# Fitting a nanobody to a ribonuclease P protein

The starting design is a 123-residue nanobody that lies across a helix and a neighbouring loop of its target, the protein component of ribonuclease P from Dermabacteraceae. Every structure here comes from a model, and every effect on binding is a prediction from those structures, not a measurement.

Target sequence: MRAASRLRHNDDFRLTTRQGVSAARSHVVVHLAILSSPEVKRIQEEPRVGFVVSKKVGNSVVRSRTKRRLREIMRARLDRLPAYATVVVRTRAGINDIGHDTLVSEVDSALTSALGKLAKRNATHEGTRG

Starting design: QVQLQESGGGLVQAGGSLRLSCTTSGLTFSSTLMSWFRQAPGEEREFVGAIVAKDGNTDYADSVKGRFTISRDNAKNTFYLQMNSLKTEDTAVYYCAAIRLSRGGPPKRWFYWGQGTQVTVSS

Predicted complex (target, then binder):
């Protein structure tokens, strides 16, 4: 994944998780936000993705492998993200026990769900007219 | 200019089926996530499900899983909601909404709504 597509700063992780929408599956949680307001220090049109791999997942070797699996999955999904999007993918217990196809299915489902929730949030702000 | 047009709503008996369509124009269809929402009288708009146009990946609200299916026809720039085993609780105005996933275009618009189509499920 290119450096421009990586979420790097703790503040941006916090903004994404605290102000974004989320969708949880058995082994991952996907957080999604649009970071374009004046209070955002690092505004970027190209989407960025960060990863939070819990120490409960395993030792440093296991965590590095898990992060690489998630990074590869998300690298192929950058074109599913709207402008100014930030995504944080968090691990849940048992992620080492599932195969690649199952993990991909969970990430895809969670990402699609988070995008739908984002659309709902904007619909609420616009209201119903007519 | 982006337009979304729902069609296919109507009156149907409980246990029946109905298919809604959402025809799109003014978007790069392969760079779109489409969502279906519904709103019953006196309630907030409820997420029904979504599909990523490029690869057909879908997700559904728990209340409709196994009964509703979202699909697309990229050649016709059209999304569908197939509703089976309909219940009176499914009575609502159904809206399609699109999220633009491509970069560029109008700077302040990344989502769009249709006008809605009424679905009424009678017992």
């Amino acid at each position: 994944m290119r450096a421009a597509s990586r979420l790097r700063h703790n503040d941006d992780f916090r903004l994404t998780t605290r102000q974004g929408v989320s969708a949880a599956r058995s082994h991952v949680v996907v957080h999604l936000a649009i970071l374009s307001s004046p209070e955002v220090k690092r505004i970027q049109e190209e989407p960025r993705v960060g990863f939070v791999v819990s120490k409960k997942v395993g030792n440093s070797v296991v965590r590095s492998r898990t992060k690489r699996r998630l990074r590869e999955i998300m690298r192929a999904r950058l074109d599913r993200l709207p402008a100014y999007a930030t995504v944080v993918v968090r691990t849940r217990a048992g992620i080492n026990d599932i195969g690649h196809d199952t993990l991909v299915s969970e990430v895809d489902s969670a990402l699609t769900s988070a995008l739908g929730k984002l659309a709902k949030r904007n619909a609420t702000h616009e209201g119903t007219r007519g | 200019q982006v337009q979304l047009q729902e069609s296919g709503g109507g009156l149907v008996q409980a246990g029946g089926s109905l298919r809604l369509s959402c025809t799109t124009s003014g978007l790069t269809f392969s760079s779109t996530l489409m969502s279906w929402f519904r709103q019953a009288p006196g309630e907030e708009r409820e997420f029904v499900g979504a599909i990523v146009a490029k690869d057909g990946n879908t997700d559904y609200a728990d209340s409709v899983k196994g009964r509703f299916t979202i699909s697309r026809d990229n050649a016709k720039n059209t999304f569908y909601l197939q509703m089976n085993s309909l219940k009176t609780e499914d009575t609502a105005v159904y809206y399609c909404a699109a999220i633009r996933l491509s970069r560029g275009g109008p700077p302040k618009r990344w989502f769009y709504w249709g006008q809605g189509t009424q679905v009424t499920v009678s017992s």

Residues are numbered sequentially along each chain, without an antibody numbering scheme.

The target's helix runs through Thr112, Leu115, Gly116, Ala119 and Ala123. The binder covers it with Leu33 from CDR1, Ile99 from CDR3, and the framework aromatics Phe37, Phe47 and Trp113. At the target's loop, CDR2 residues Lys54 and Asp55 form salt bridges with Asp79 and Arg80 respectively, and CDR3 residue Leu101 rests against Arg80. Each variant is built on the working design, the best one so far, and compared with it.

## CDR2 and its CDR3 neighbours

The first variant has histidine in place of Lys54 and tyrosine in place of Leu101. By the model, it is less likely to bind. It has no reliable placement on the target, so its new contacts cannot be read. Mostly uncharged histidine is a poor substitute for lysine opposite the target's Asp79, and tyrosine needs more room than leucine beside Arg80. Either could be responsible, and neither is kept.

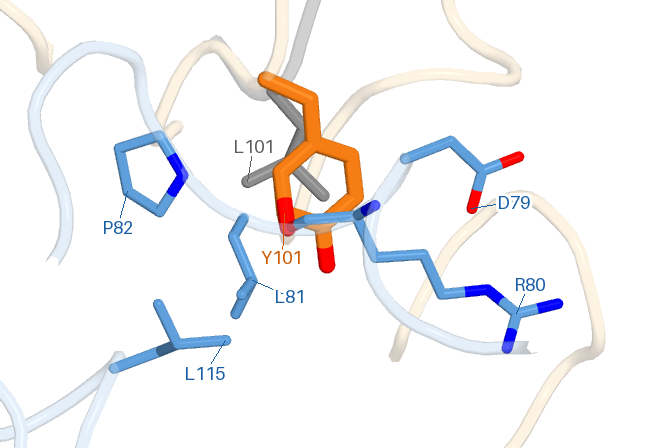
Tyrosine in place of Leu101 near target Asp79, Arg80 and Pro82, with the old side chain gray, the new one orange and the target's residues blue. Here and below, any dashes link polar atoms that lie close in one sampled model; the description keeps to bonds found in a majority of the models.

With proline in place of Asp55 and valine in place of Ile99, binding is predicted to be less likely. Again the model cannot settle on a pose. Proline cannot reproduce the salt bridge to the target's Arg80, and valine has less reach toward Leu115 and Ala119. Their effects cannot be separated, and both are dropped.

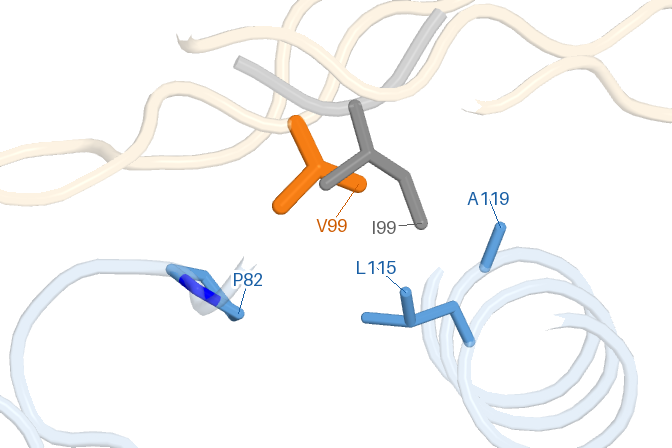
Valine in place of Ile99, with target Pro82, Leu115 and Ala119.

Lysine in place of Ala50 makes the modelled design less likely to bind. The alanine only grazes the target's Thr112, and the lysine variant finds no dependable pose. A long, charged side chain probably has too little room so close to the helix. Alanine stays.

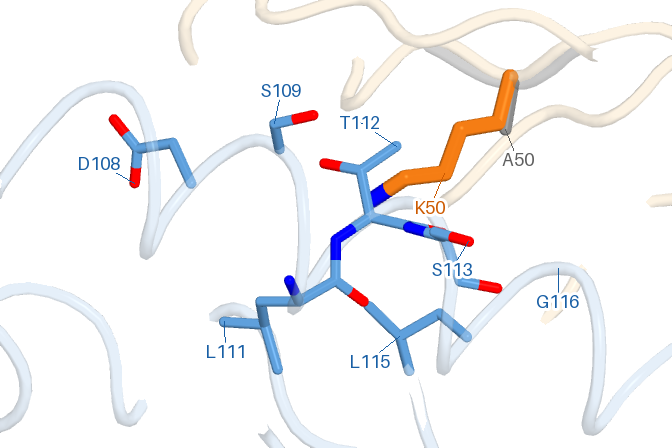
Lysine in place of Ala50, overlaid on the earlier pose near target Thr112, Ser113 and Gly116.

## The helix around Thr112

The next variant carries phenylalanine in place of Leu33 and glycine in place of Arg103. The model finds it far more likely to bind. Leucine touches the target's Thr112 and Leu115, and phenylalanine extends that coverage to Gly116. Glycine in a helix leaves a shallow, exposed surface that a flat ring can cover well. At binder position 103, the arginine's contact with target Pro47 and hydrogen bond to the Leu78 backbone disappear.

The whole binder also shifts. Its Phe37 reaches target Ala123, Ile99 reaches Pro82, and Arg100 forms a salt bridge with Glu45, while Asp59 loses interactions with Arg25, Thr112 and Ser113. The ring, the freer glycine backbone or both may allow this new seating. The pair enters the working design.

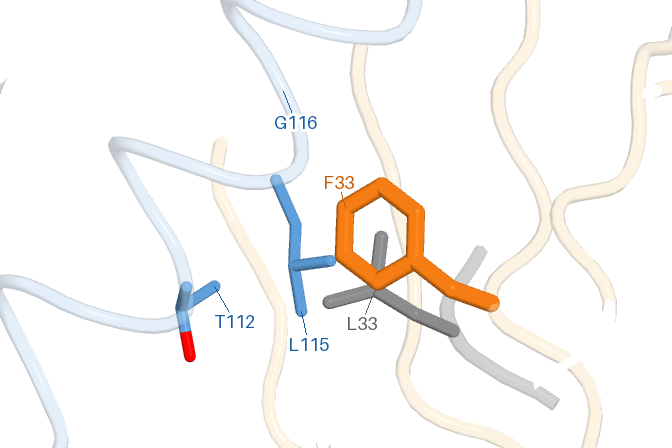
Phenylalanine in place of Leu33, with target Thr112, Leu115 and Gly116.

Serine in place of Asn57 leaves the predicted chance of binding about the same. Asparagine only brushes the target's Thr112, and serine makes no lasting contact, so little is at stake. A hydrogen bond appears between the backbone of binder Lys108 and target Tyr84, without evident benefit. Asparagine is retained.

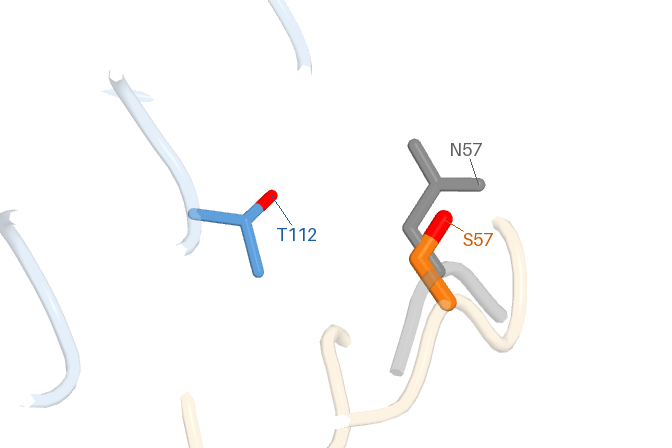
Serine in place of Asn57, beside target Thr112.

## CDR3 along the target's loop

Leucine in place of Arg100, together with valine in place of Leu101, gives a variant far less likely to bind in the model. Arg100 has a salt bridge to the target's Glu45 and a backbone hydrogen bond with Ala83, whereas its replacement only skims the loop. Leu101 lies along target Arg80, Leu81 and Pro82, but the shorter valine meets Asp79 and Arg80. The binder's Asp55 also comes near the target's similarly charged Asp108. CDR3 seems to lose its close fit, though neither edit can be blamed alone. Both are discarded.

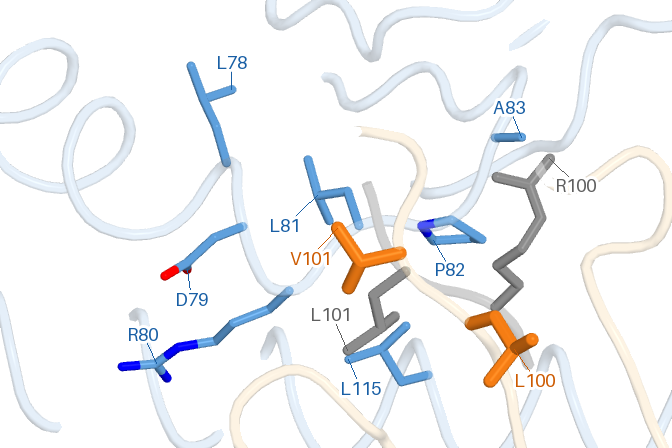
Leucine in place of Arg100 and valine in place of Leu101, with the target loop from Leu78 to Ala83.

Glutamine in place of Leu101, on its own, is less likely to bind according to the model. It hydrogen-bonds to the backbone of target Asp79 but gives up the leucine's contacts from Arg80 to Pro82. Nearby, binder Ser102 loses its backbone hydrogen bond with target Leu81, and Ile99 comes away from Ala119. The new polar bond apparently does not repay the loss of a nonpolar side chain that fits the loop. Leucine remains.

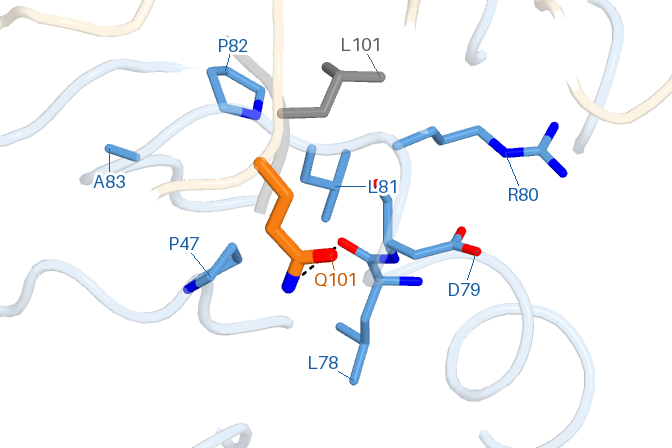
Glutamine in place of Leu101, with target Asp79, Arg80, Leu81 and Pro82.

## CDR1 and CDR3 between helix and loop

Serine in place of Phe33 and glycine in place of Ser35 leave the design far less likely to bind, as modelled. No convincing pose emerges. Phe33 covers the target's Thr112, Leu115 and Gly116, while Ser35 only just reaches Ala119. Losing the ring is the more obvious cost, but glycine could also loosen the binder's local structure. The working design is unchanged.

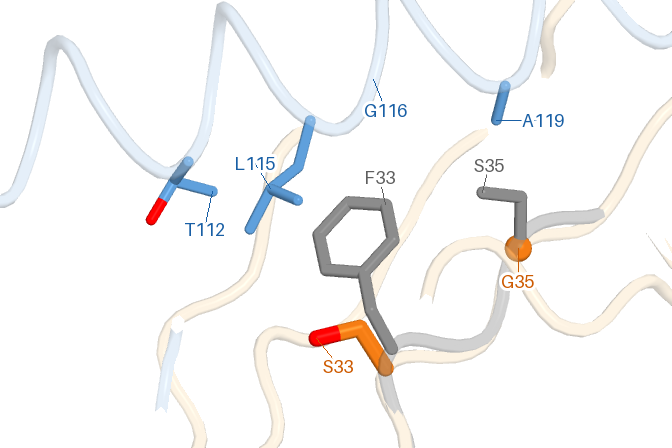
Serine in place of Phe33 and glycine in place of Ser35, overlaid on the earlier pose with target Thr112, Leu115, Gly116 and Ala119.

Another variant puts leucine in place of Phe33 and leucine in place of Ile99. Predicted binding becomes far less likely. Leu33 holds only the target's Leu115. Where Ile99 sits against Pro82 and Ala119, Leu99 merely grazes Pro82 and Leu115, and binder Arg100 loses its bonds to Glu45 and Ala83. Both new side chains are hydrophobic, which suggests that shape matters as well as chemistry here. Neither is carried forward.

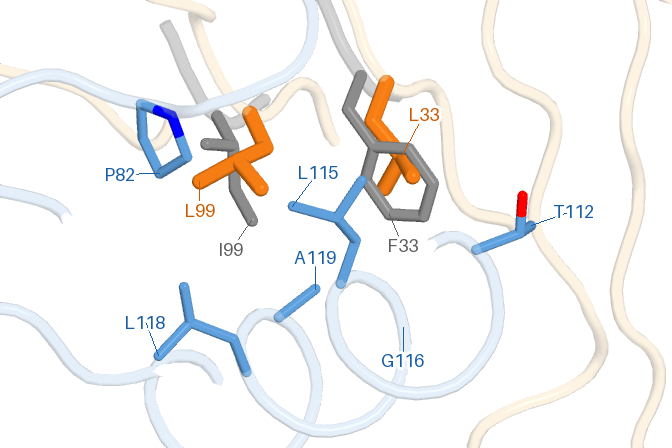
Leucine in place of both Phe33 and Ile99, with target Pro82, Thr112, Leu115, Gly116 and Ala119.

When leucine in place of Phe33 is paired with isoleucine in place of Ser102, the model rates the variant far less likely to bind. Isoleucine keeps serine's contact with target Pro47 and backbone bond with Leu81, and adds Asp79 and Ala83. But Leu33 again touches only Leu115, binder Phe37 leaves Ala123, and Arg100 loses the same bonds. The recurring setback whenever Phe33 is replaced points to its ring, although that position never changes alone. This pair is also set aside.

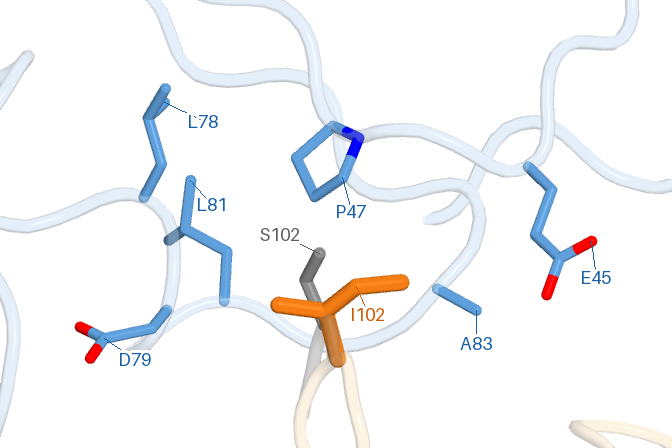
Isoleucine in place of Ser102, with target Pro47, Asp79, Leu81 and Ala83.

## The helix from Ser113 to Asn122

Glutamate in place of Asp59 is more likely to bind, by the model. In the working pose, aspartate hardly reaches the target's Thr112 and Ser113. Glutamate has the same charge and an extra methylene, and it settles against Ser113. Reach is a plausible explanation. The bond from binder Lys108 to target Tyr84 appears too, but it brought no gain in the Ser57 variant. Glu59 joins the working design.

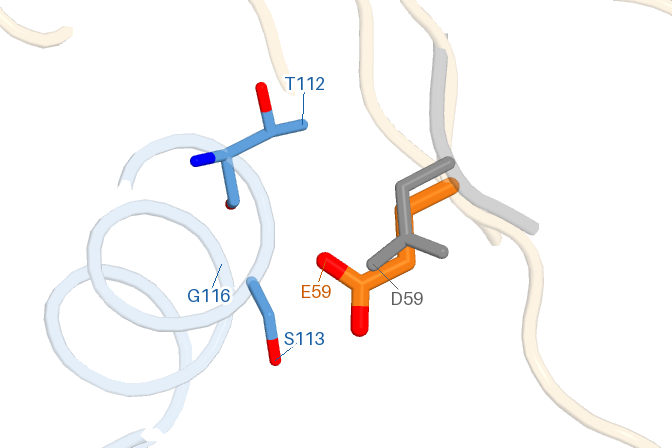
Glutamate in place of Asp59, with target Thr112, Ser113 and Gly116.

With methionine in place of Ile99, the model sees binding as about equally likely. Both side chains contact the target's Pro82, Leu118 and Ala119, so flexible methionine seems able to fill the same space. Binder Arg100 loses its bonds to Glu45 and Ala83, and Lys108 its bond to Tyr84, while Asn57 gains contact with Thr112. Those polar bonds therefore look dispensable. Isoleucine stays.

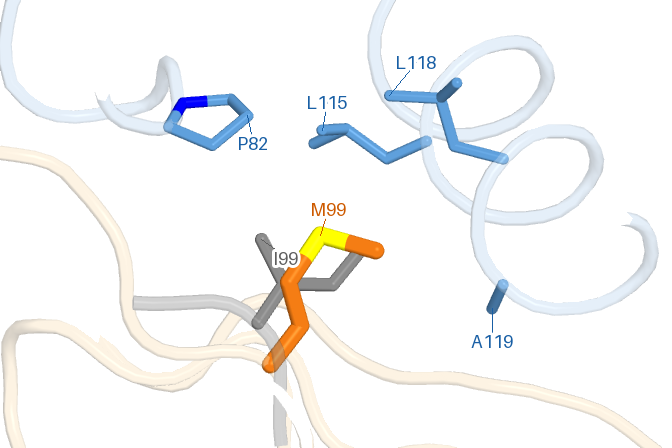
Methionine in place of Ile99, with target Pro82, Leu118 and Ala119.

Leucine in place of Phe111 makes binding less likely in the prediction. Both residues touch the target's Ala119 and Asn122, so the local contacts do not explain the result. The pose does move: binder Phe37 leaves Ala123, Phe47 trades Lys120 for Gly116, and Glu59 trades Ser113 for a salt bridge with Arg25. The larger ring may help seat the framework on the helix, and it is kept.

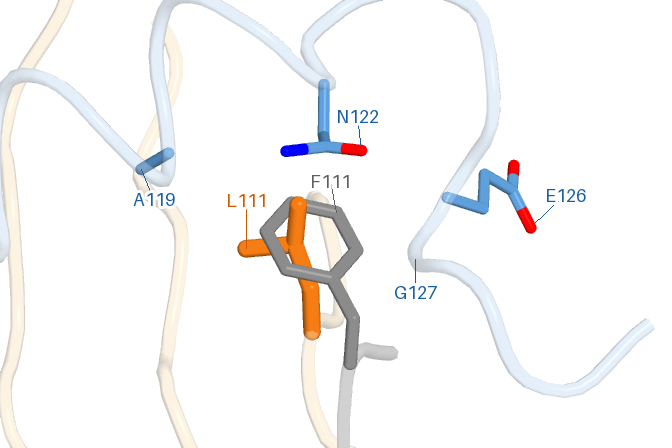
Leucine in place of Phe111, with target Ala119, Asn122 and Glu126.

## CDR3 near Ala83 and Tyr84

Proline in place of Arg100 and leucine in place of Trp110 produce a variant that the model considers more likely to bind. Proline gives up arginine's bonds to the target's Glu45 and Ala83, and only lightly touches Pro82 and Ala83. Tryptophan's contacts with target Ile34, Leu118 and Asn122 give way to leucine against Tyr84. Binder Ser102 gains a hydrogen bond to the target's Leu78 backbone, but Lys54 and Asp55 approach the like charges of Arg80 and Asp108.

These contacts do not readily account for the gain. Proline may stiffen CDR3 in a useful shape, or the smaller leucine may let it settle. Both edits pass into the working design.

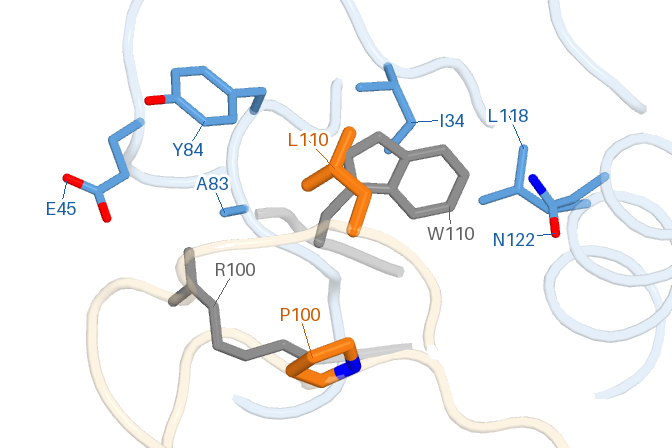
Proline in place of Arg100 and leucine in place of Trp110, with target Ile34, Glu45, Ala83, Tyr84, Leu118 and Asn122.

Glutamate in place of Lys108 is, by the model, about as likely to bind. Neither side chain keeps a contact with the target, which probably explains why reversing the charge matters so little. Lysine is retained.

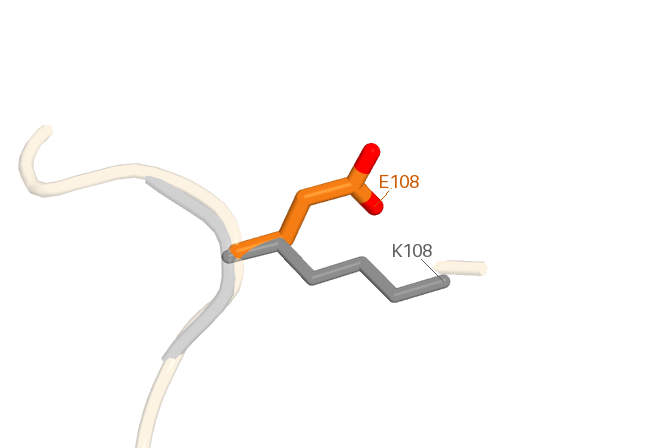
Glutamate in place of Lys108, with no target residue close enough to be drawn.

## The whole interface

The best design overall carries Phe33, Glu59, Pro100, Gly103 and Leu110. The model places it confidently and finds it far more likely to bind than the starting design.

Final design: QVQLQESGGGLVQAGGSLRLSCTTSGLTFSSTFMSWFRQAPGEEREFVGAIVAKDGNTEYADSVKGRFTISRDNAKNTFYLQMNSLKTEDTAVYYCAAIPLSGGGPPKRLFYWGQGTQVTVSS

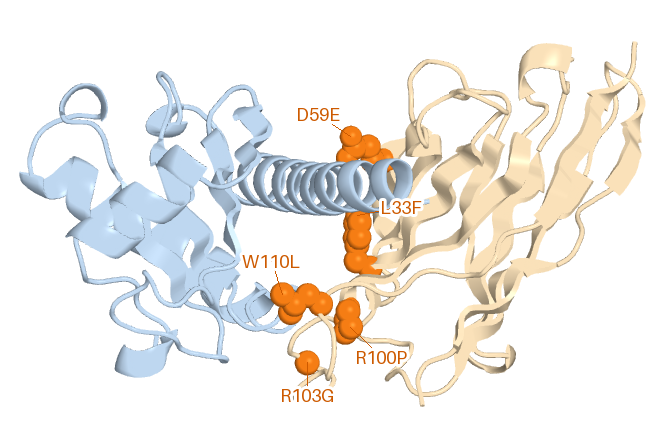
The final complex, with the target pale blue, the binder pale orange and the side chains that differ from the start shown as orange spheres.

## What this target wants from a binder

The predictions favor broad, well-fitted nonpolar coverage of the target's helix. The binder's Phe33 covers Thr112, Leu115 and Gly116, and its Phe111 lies against Leu118 and Asn122, with framework Phe37, Phe47 and Trp113 extending the surface. Between helix and loop, binder position 99 suits isoleucine or methionine, which reach Pro82, Leu118 and Ala119. At position 59, glutamate is favored over aspartate for reaching Ser113.

Along the target's loop, the predictions favor leucine at binder position 101, beside Ser102 and Gly103, which hydrogen-bond to the loop's backbone. Pro100 and Leu110 are supported only as a pair, as Gly103 is with Phe33. The binder's Lys54 and Asp55 keep their salt bridges to Asp79 and Arg80, though neither is tested alone.

The model argues against lysine at binder position 50, glutamine at 101, leucine at 111 and, from paired edits, smaller side chains at 33. Positions 57 and 108 tolerate the changes tried, and the salt bridge to the target's Glu45 appears optional. A new hydrogen bond or salt bridge is not expected to help if it comes at the cost of the close fit along the helix and loop.